The target is a DUF309 domain-containing protein from Bacillales, or possibly one domain of it. Its binding site is mostly helical, with a few loops, and mixes charged side chains with hydrophobic ones.

The target sequence: MYHRLYIEYIYYFNVEQDYYECHEVMEELWLNEGRNRLLQALLQVAVGLHHFRNKNIEGAIRLFEAALAKSTDTWSGELGIDTDKLFTETREYLKKLYTYEKAPFSFYPLHISILDQQLHHAVAACVPKGVAEEDKF

The starting design, an 87-residue minibinder: MKKELVIRRRGGKPALRLFKKDDVLAISFYVGKFKASDLRKLLEKVGLEKYFDSILKIVEEYKEKDSINLIIFNLKDGKISYEKIEI

A model of the two together, with the target as the first chain:
């Protein structure tokens, strides 16, 4: 079974391409899961995409570098997704960002391939609630 | 982390979020999107108002660096130490 916030992260990433909301739900999950390194890397990929879409090239580079520094072969297939594909595509994105001044390009989204059918179904049925809103002052 | 989750929103998006467990306080914020009084109110709700001046000073050091900020504070034994997280 997958945590609700993880399901919502994938929903925002794949369906809405809403990387700010990806950050919201994954940050909460990561803090609750003992600062798990794979979750942090997933968070950083989304924040990197958020930065680039908002024209912050240096921020995007910084976050993609941090995410990729954490990747390992032991993550292959972890959390029911194709992590190798995601981090490979992030590395390709980063390479293009390093030469952005000489070869600018338009933002393009990434897509997380879901390997586990239970996760695929959960994301397809997802109606996101978002982070907790217990205090709205 | 067992937490006391506290959120302040402006215009439907969180400007300041506070996660507390034991002596650890994580603060996620957009500096230009919250007021010092909001930080004070949230710290009061978790019993940490005595740290308000120190925490505010540290948060203000980062106000022009990034749009999304996460700082983790350790408040053990009345001492304050912190780490800015690349998120």
């Amino acid at each position: 079974m997958y945590h609700r916030l993880y399901i919502e992260y994938i929903y925002y990433f794949n369906v809405e391409q809403d990387y700010y909301e990806c950050h919201e739900v994954m940050e909460e999950l990561w803090l609750n899961e003992g600062r798990n390194r794979l979750l942090q890397a997933l968070l950083q990929v989304a924040v990197g995409l958020h930065h680039f879409r908002n024209k912050n090239i240096e921020g995007a580079i910084r976050l993609f570098e941090a995410a990729l520094a954490k990747s390992t072969d032991t993550w292959s297939g972890e959390l029911g997704i194709d992590t190798d594909k995601l981090f490979t595509e992030t590395r390709e994105y980063l390479k293009k960002l390093y030469t952005y001044e000489k070869a600018p390009f338009s933002f393009y989204p990434l897509h997380i391939s879901i390997l586990d059918q239970q996760l695929h179904h959960a994301v397809a049925a997802c109606v996101p609630k978002g982070v907790a809103e217990e205090d709205k002052f | 982390m067992k937490k006391e989750l506290v959120i302040r929103r402006r215009g439907g998006k969180p400007a300041l979020r506070l996660f507390k467990k034991d002596d650890v306080l994580a603060i996620s914020f957009y500096v230009g999107k919250f007021k010092a009084s909001d930080l004070r109110k949230l710290l009061e709700k978790v019993g940490l108002e005595k740290y308000f001046d120190s925490i505010l000073k540290i948060v203000e050091e980062y106000k022009e660096k990034d749009s999304i900020n996460l700082i983790i504070f350790n408040l053990k034994d009345g001492k304050i130490s912190y780490e800015k997280i690349e998120i």

All structures and binding effects here come from computation, not measurement. Each mutant is built on the best binder so far, the working design, and compared with it.

## Mutant 1: positions 45, 67 and 70

The binder's replacements are Lys45→Leu, Ser67→Gly and Leu70→Phe. Lys45 pairs with target Asp135 and touches Phe137, Ser67 grazes target His50 and His51, and Leu70 rests on target Glu27 and Trp30.

Following these changes, the target is predicted to be bound less well. No reliable pose emerges, so lost charge pairing and crowding are only possible explanations.

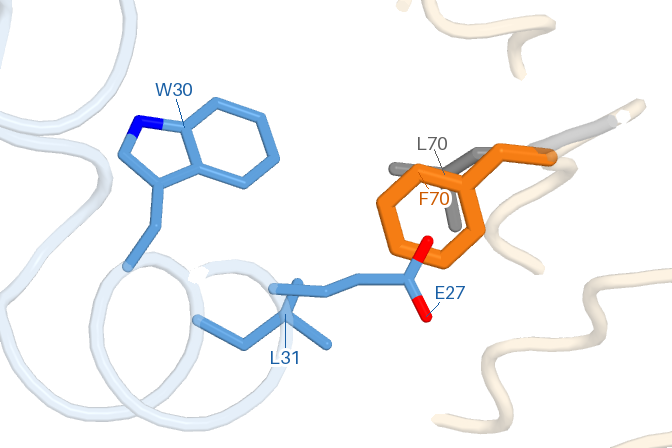
Leu70→Phe near target Glu27, Trp30 and Leu31, with the old side chain gray, the new one orange and target residues blue. Each close-up shows one of several predicted models, with close polar atoms joined by dashes; the discussion ignores those that don't recur across predictions.

## Mutant 2: positions 13 and 87

Lys13→Trp and Ile87→Gln alter binder residues lying against target Tyr20 and Leu43, respectively.

The pair leaves predicted affinity about the same and is not kept. Trp13 reaches target Tyr20, His23 and His50, and Gln87 hydrogen-bonds to target Glu27. Lost packing by binder Ile68 and Leu70 may offset those gains.

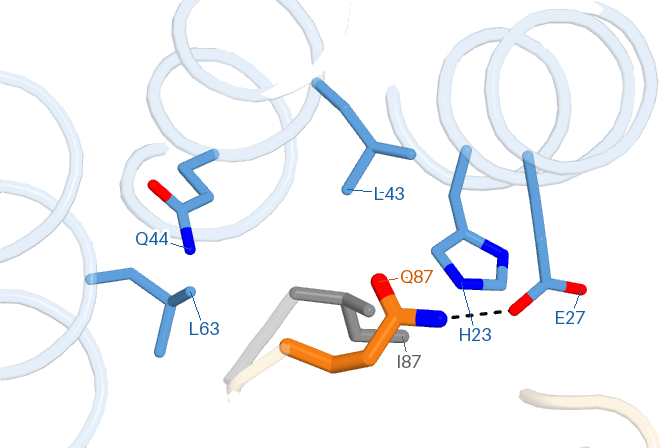
Ile87→Gln amid target His23, Glu27, Leu43, Gln44 and Leu63.

## Mutant 3: positions 66, 86 and 87

This mutant combines Asp66→Asn, Glu86→Leu and Ile87→Leu. Both acids form salt bridges with target Arg62, the Glu86 backbone bonds to target Gln44, and Ile87 touches target Leu43.

These replacements are predicted to make a far tighter binder, which becomes the working design. Leu86 keeps the backbone bond and lies against target Arg62 and Leu63. Leu87 contacts target Leu43 and Val47 while its backbone bonds to His51, and the Asn66 backbone bonds to target Asn56. Covering this hydrophobic patch plausibly outweighs the lost salt bridges, though no single replacement can claim the credit.

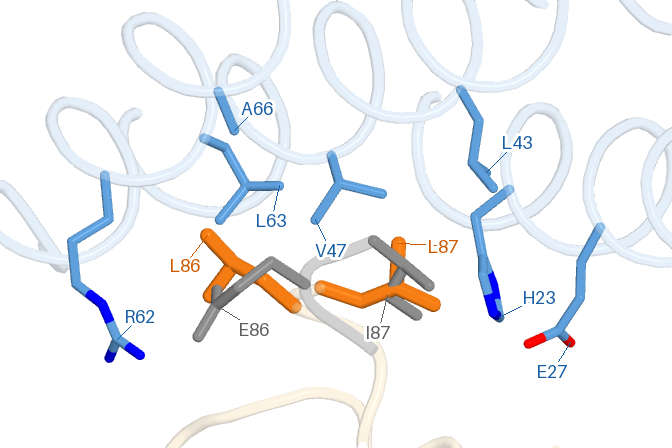
Ile87→Leu and Glu86→Leu beside target Leu43, Val47, Arg62 and Leu63.

## Mutant 4: positions 7, 17 and 83

Next come Ile7→Gln, Arg17→Trp and Glu83→Leu. Ile7 touches target Phe137, Arg17 engages target Glu24 and Glu27, and Glu83 pairs with target Arg35.

The variant is predicted to bind less avidly than the working design. Trp17 lies against target Glu24 and Val131, while Gln7 and Leu83 find no lasting partners. Removing complementary charges probably contributes.

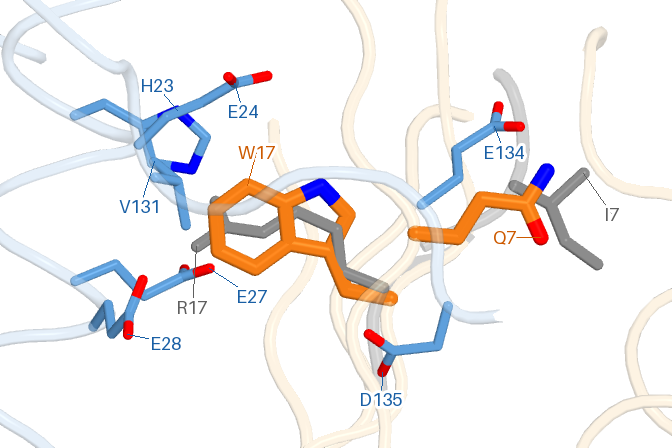
Arg17→Trp and Ile7→Gln, with target Glu24, Glu27, Glu28 and Val131.

## Mutant 5: positions 19, 64 and 83

Phe19→Asn, Glu64→Gln and Glu83→Gln put amides where the binder meets target Leu31, Arg62 and Arg35, respectively.

With these in place, predicted binding is far worse, and the model settles on no dependable pose. Neutral glutamine cannot form glutamate's salt bridges, and asparagine is a poor partner for leucine, so any of the three could be responsible.

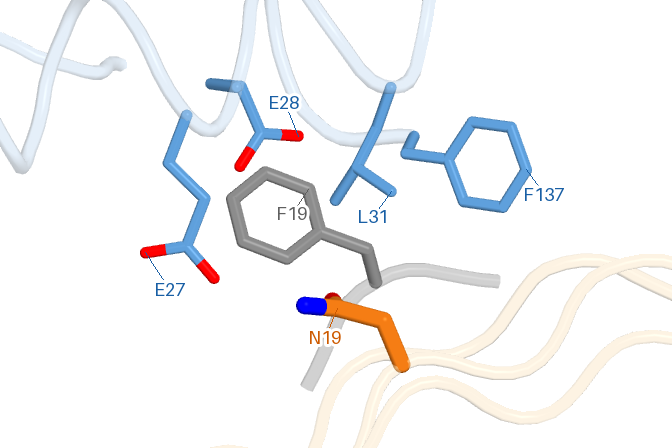
Phe19→Asn near target Glu27, Glu28, Leu31 and Phe137.

## Mutant 6: positions 21, 41 and 86

The replacements are Lys21→Ile, Lys41→Phe and Leu86→Asp. Lys21 brushes target Asn32, Lys41 touches target Phe137, and Leu86 covers target Arg62 and Leu63.

The combination severely compromises predicted affinity. Ile21 reaches target Leu31, and Phe41 stays on Phe137. Asp86 pairs with target Arg62 but leaves Leu63, while binder Glu64 loses its own bridge to Arg62. As in mutant 3, leucine seems to suit position 86 better than an acid.

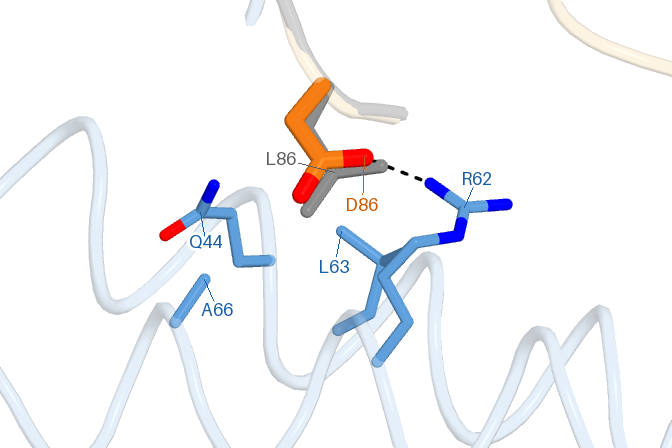
Leu86→Asp beside target Gln44, Arg62, Leu63 and Ala66.

## Mutant 7: positions 30, 83 and 87

Here Tyr30→Gly joins Glu83→Leu and Leu87→Ser. Tyr30 rests on target Tyr20, Glu83 pairs with target Arg35, and Leu87 sits against target Leu43 and Val47.

The changes are expected to make a much looser binder. No convincing pose is found, perhaps because both hydrophobic bulk and a charge pair are gone.

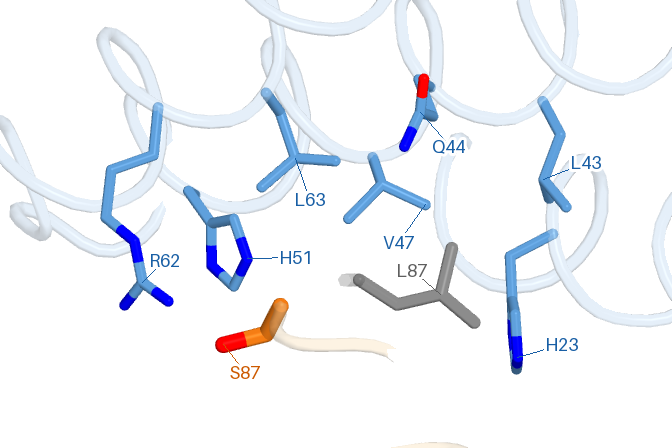
Leu87→Ser, laid onto the earlier design's pose, near target Leu43, Val47 and His51.

## Mutant 8: positions 4, 19 and 87

This mutant carries Glu4→Asn, Phe19→Ile and Leu87→Ile. Glu4 lies near the like-charged target Glu28, Phe19 covers target Leu31, and Leu87 contacts target Leu43, Val47 and His51.

It is expected to bind less avidly than the working design. Asn4 has no steady partner, Ile19 only skims Leu31, and Ile87 keeps just Leu43. Isoleucine branches close to the backbone, which may limit its reach at both positions.

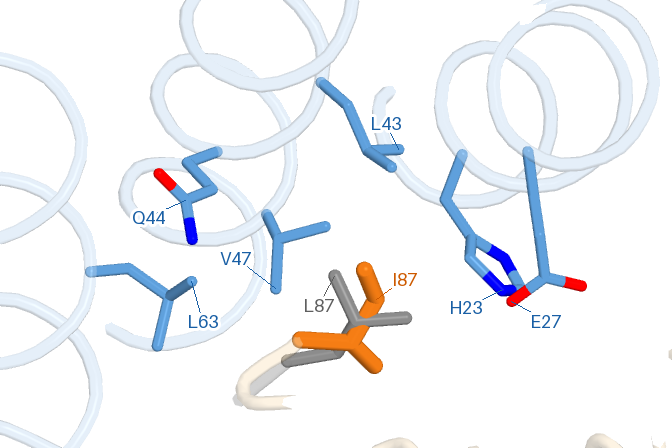
Leu87→Ile among target His23, Leu43, Val47 and Leu63.

## Mutant 9: positions 9, 13 and 72

The replacements are Arg9→Leu, Lys13→Trp and Ile72→Trp. Arg9 grazes target Phe137, Lys13 touches target Tyr20, and Ile72 nestles against target Trp30 and Arg35.

Following these changes, the target is predicted to be bound far less well, with no trustworthy pose. Trp13 appeared without net harm in mutant 2, so suspicion falls on the other two, especially the bulky ring at position 72.

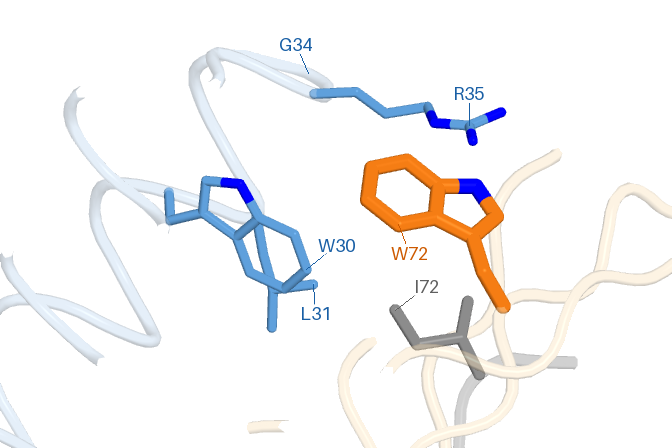
Ile72→Trp beside target Trp30, Leu31, Gly34 and Arg35.

## Mutant 10: positions 4, 13 and 24

Glu4→Asn comes with Lys13→Glu and Val24→Met. Glu4 sits near target Glu28, Lys13 lies on target Tyr20, and Val24 makes no steady contact.

The trio boosts predicted affinity and is carried forward. Asn4 hydrogen-bonds to target Glu28 and the backbones of Ala132 and Glu134, Met24 reaches target Leu31, and Glu13 has no regular partner. Relieved repulsion and extra hydrophobic cover are plausible reasons, although Asn4 made no such bonds in mutant 8.

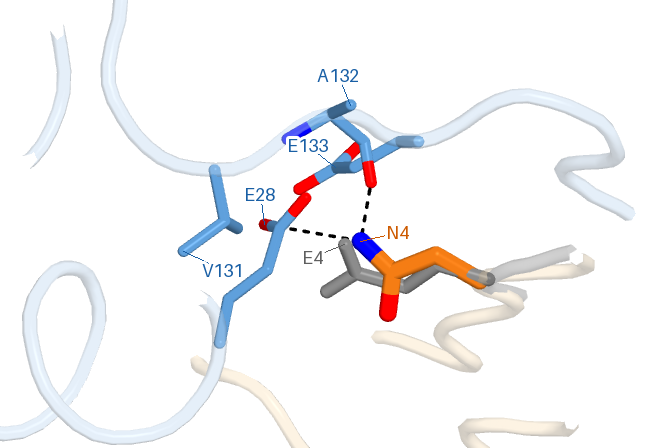
Glu4→Asn with target Glu28, Val131, Ala132 and Glu133.

## Mutant 11: positions 19, 30 and 87

Now Phe19→Ile, Tyr30→Asn and Leu87→Ile are combined. Phe19 spans target Glu28, Leu31 and Asn32, Tyr30 rests on target Tyr20 and hydrogen-bonds to His50, and Leu87 contacts target Leu43, Val47 and His51.

Together they greatly loosen the modelled binding. Ile19 hardly meets Leu31, Asn30 loses both partners, and Ile87 retains only Leu43. Each new side chain appears to fall short of its predecessor's reach.

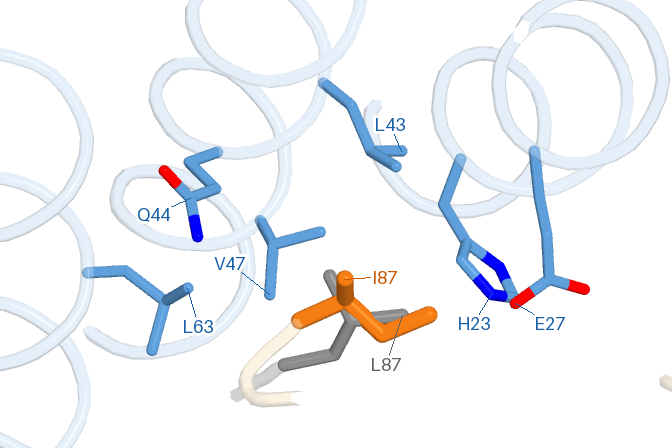
Leu87→Ile near target Leu43, Gln44, Val47 and Leu63.

## Mutant 12: positions 8, 26 and 30

The replacements are Arg8→Asp, Ala26→Glu and Tyr30→Trp. Arg8 pairs with target Glu133, Ala26 touches target Leu31, and Tyr30 engages target Tyr20 and His50.

This variant is predicted to bind far less avidly. Asp8 loses the salt bridge, Glu26 brings negative charge close to target Glu27, and Trp30 merely brushes His50. Added acids probably suit this acidic surface badly, and a larger ring does not reproduce tyrosine's contacts.

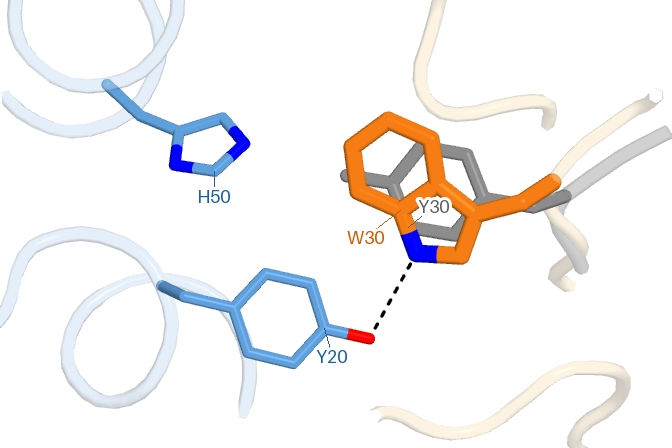
Tyr30→Trp beside target Tyr20 and His50.

## Mutant 13: positions 30, 64 and 83

Tyr30→Leu, Glu64→Trp and Glu83→Asp alter the binder's partners for target Tyr20 and His50, for Arg62, and for Arg35, respectively.

Afterward, predicted binding is far worse. Asp83 preserves its salt bridge, but neither Leu30 nor Trp64 holds onto the target, making those two the likelier causes.

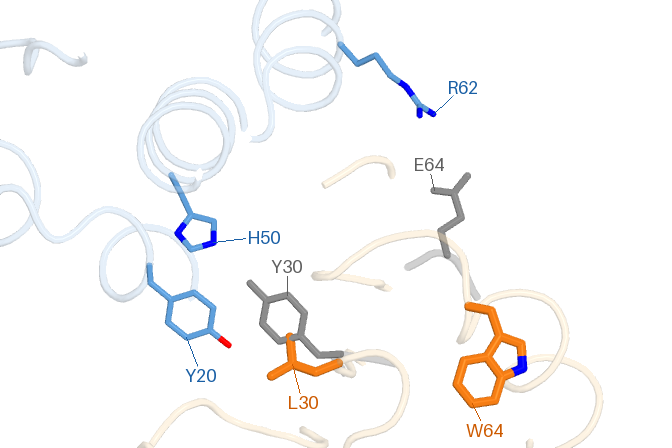
Tyr30→Leu and Glu64→Trp with target Tyr20, His50 and Arg62.

## Mutant 14: positions 26 and 42

Ala26→Tyr and Leu42→Phe enlarge binder residues that touch target Leu31 and Phe137, respectively.

The pair sharply reduces predicted affinity. Tyr26 still meets Leu31, but Phe42 only grazes Phe137, and binder Asn4 and Arg17 lose contacts with target Glu28. The extra bulk may push the binder out of position.

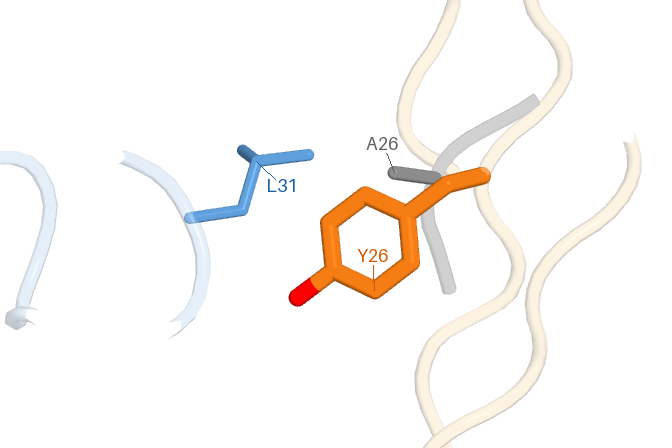
Ala26→Tyr next to target Leu31.

## Mutant 15: positions 33 and 67

Lys33→Tyr and Ser67→Ile both fall in binder loops. Lys33 has no steady target contact, and Ser67 just brushes target His51.

These replacements are expected to make a tighter binder, which becomes the working design. Tyr33 has no steady contact either, and Ile67 only skims target His51 and Arg62. The contacts do not explain the gain.

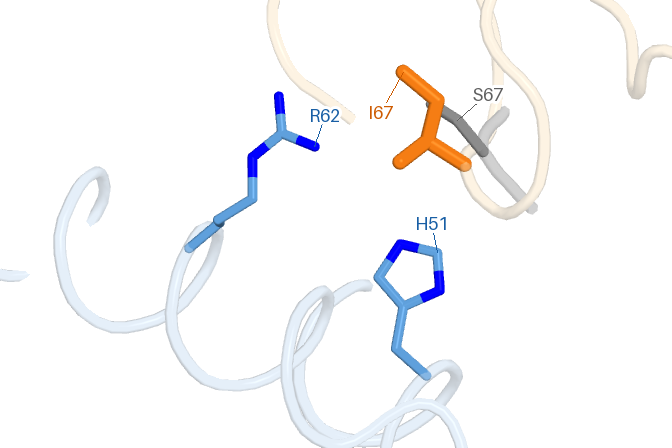
Ser67→Ile near target His51 and Arg62.

## Mutant 16: positions 19 and 87

Phe19→Ile and Leu87→Ile return, with no other changes. Phe19 lies across target Glu28, Leu31 and Asn32, while Leu87 contacts target Leu43, Val47 and His51.

The variant is predicted to bind less avidly than the working design. Ile19 keeps only Glu28, and Ile87 only Leu43. Shape seems to matter beyond hydrophobicity, though the two replacements' shares cannot be separated.

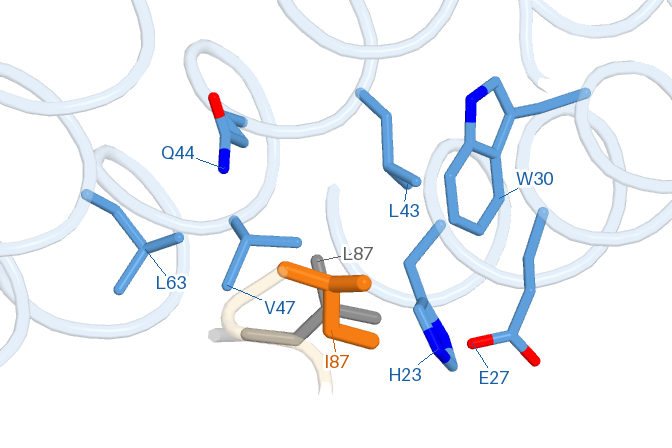
Leu87→Ile amid target Trp30, Leu43, Val47 and Leu63.

## What the target wants

The best design is mutant 15, which includes the replacements from mutants 3 and 10 and is predicted to bind far better than the start.

Its sequence: MKKNLVIRRRGGEPALRLFKKDDMLAISFYVGYFKASDLRKLLEKVGLEKYFDSILKIVEEYKEKNIINLIIFNLKDGKISYEKILL

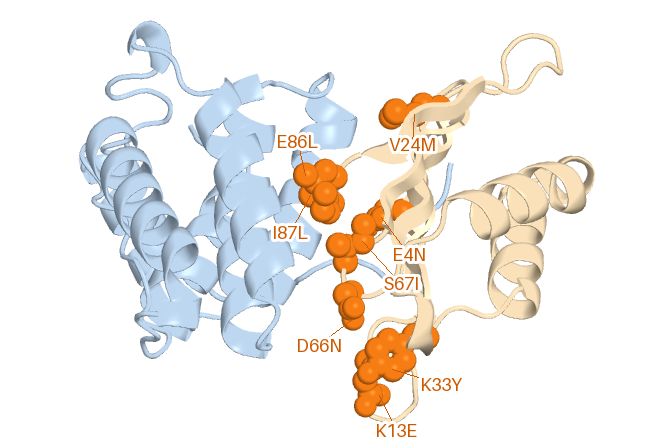
The final complex, with the target pale blue, the binder pale orange and side chains that differ from the start as orange spheres.

Replacements always came in groups, so preferences at single positions are inferences. The predictions favor leucines at binder positions 86 and 87, covering target Leu43, Val47 and Leu63. Around target Leu31 they favor the binder's aromatic Phe19, flexible Met24 and small Ala26. Binder Tyr30 offers a ring to target Tyr20 and a hydrogen bond to His50, while binder Ile72 and Ile85 rest on target Trp30.

Among polar contacts, the predictions favor binder Arg17 facing target Glu24 and Glu27, a neutral Asn4 beside target Glu28, and binder glutamates at 64 and 83 for target Arg62 and Arg35. They argue against an acid at binder position 86, new acids near the target's glutamates, bulky rings at 26 or 72, isoleucines together at 19 and 87, and giving up Tyr30.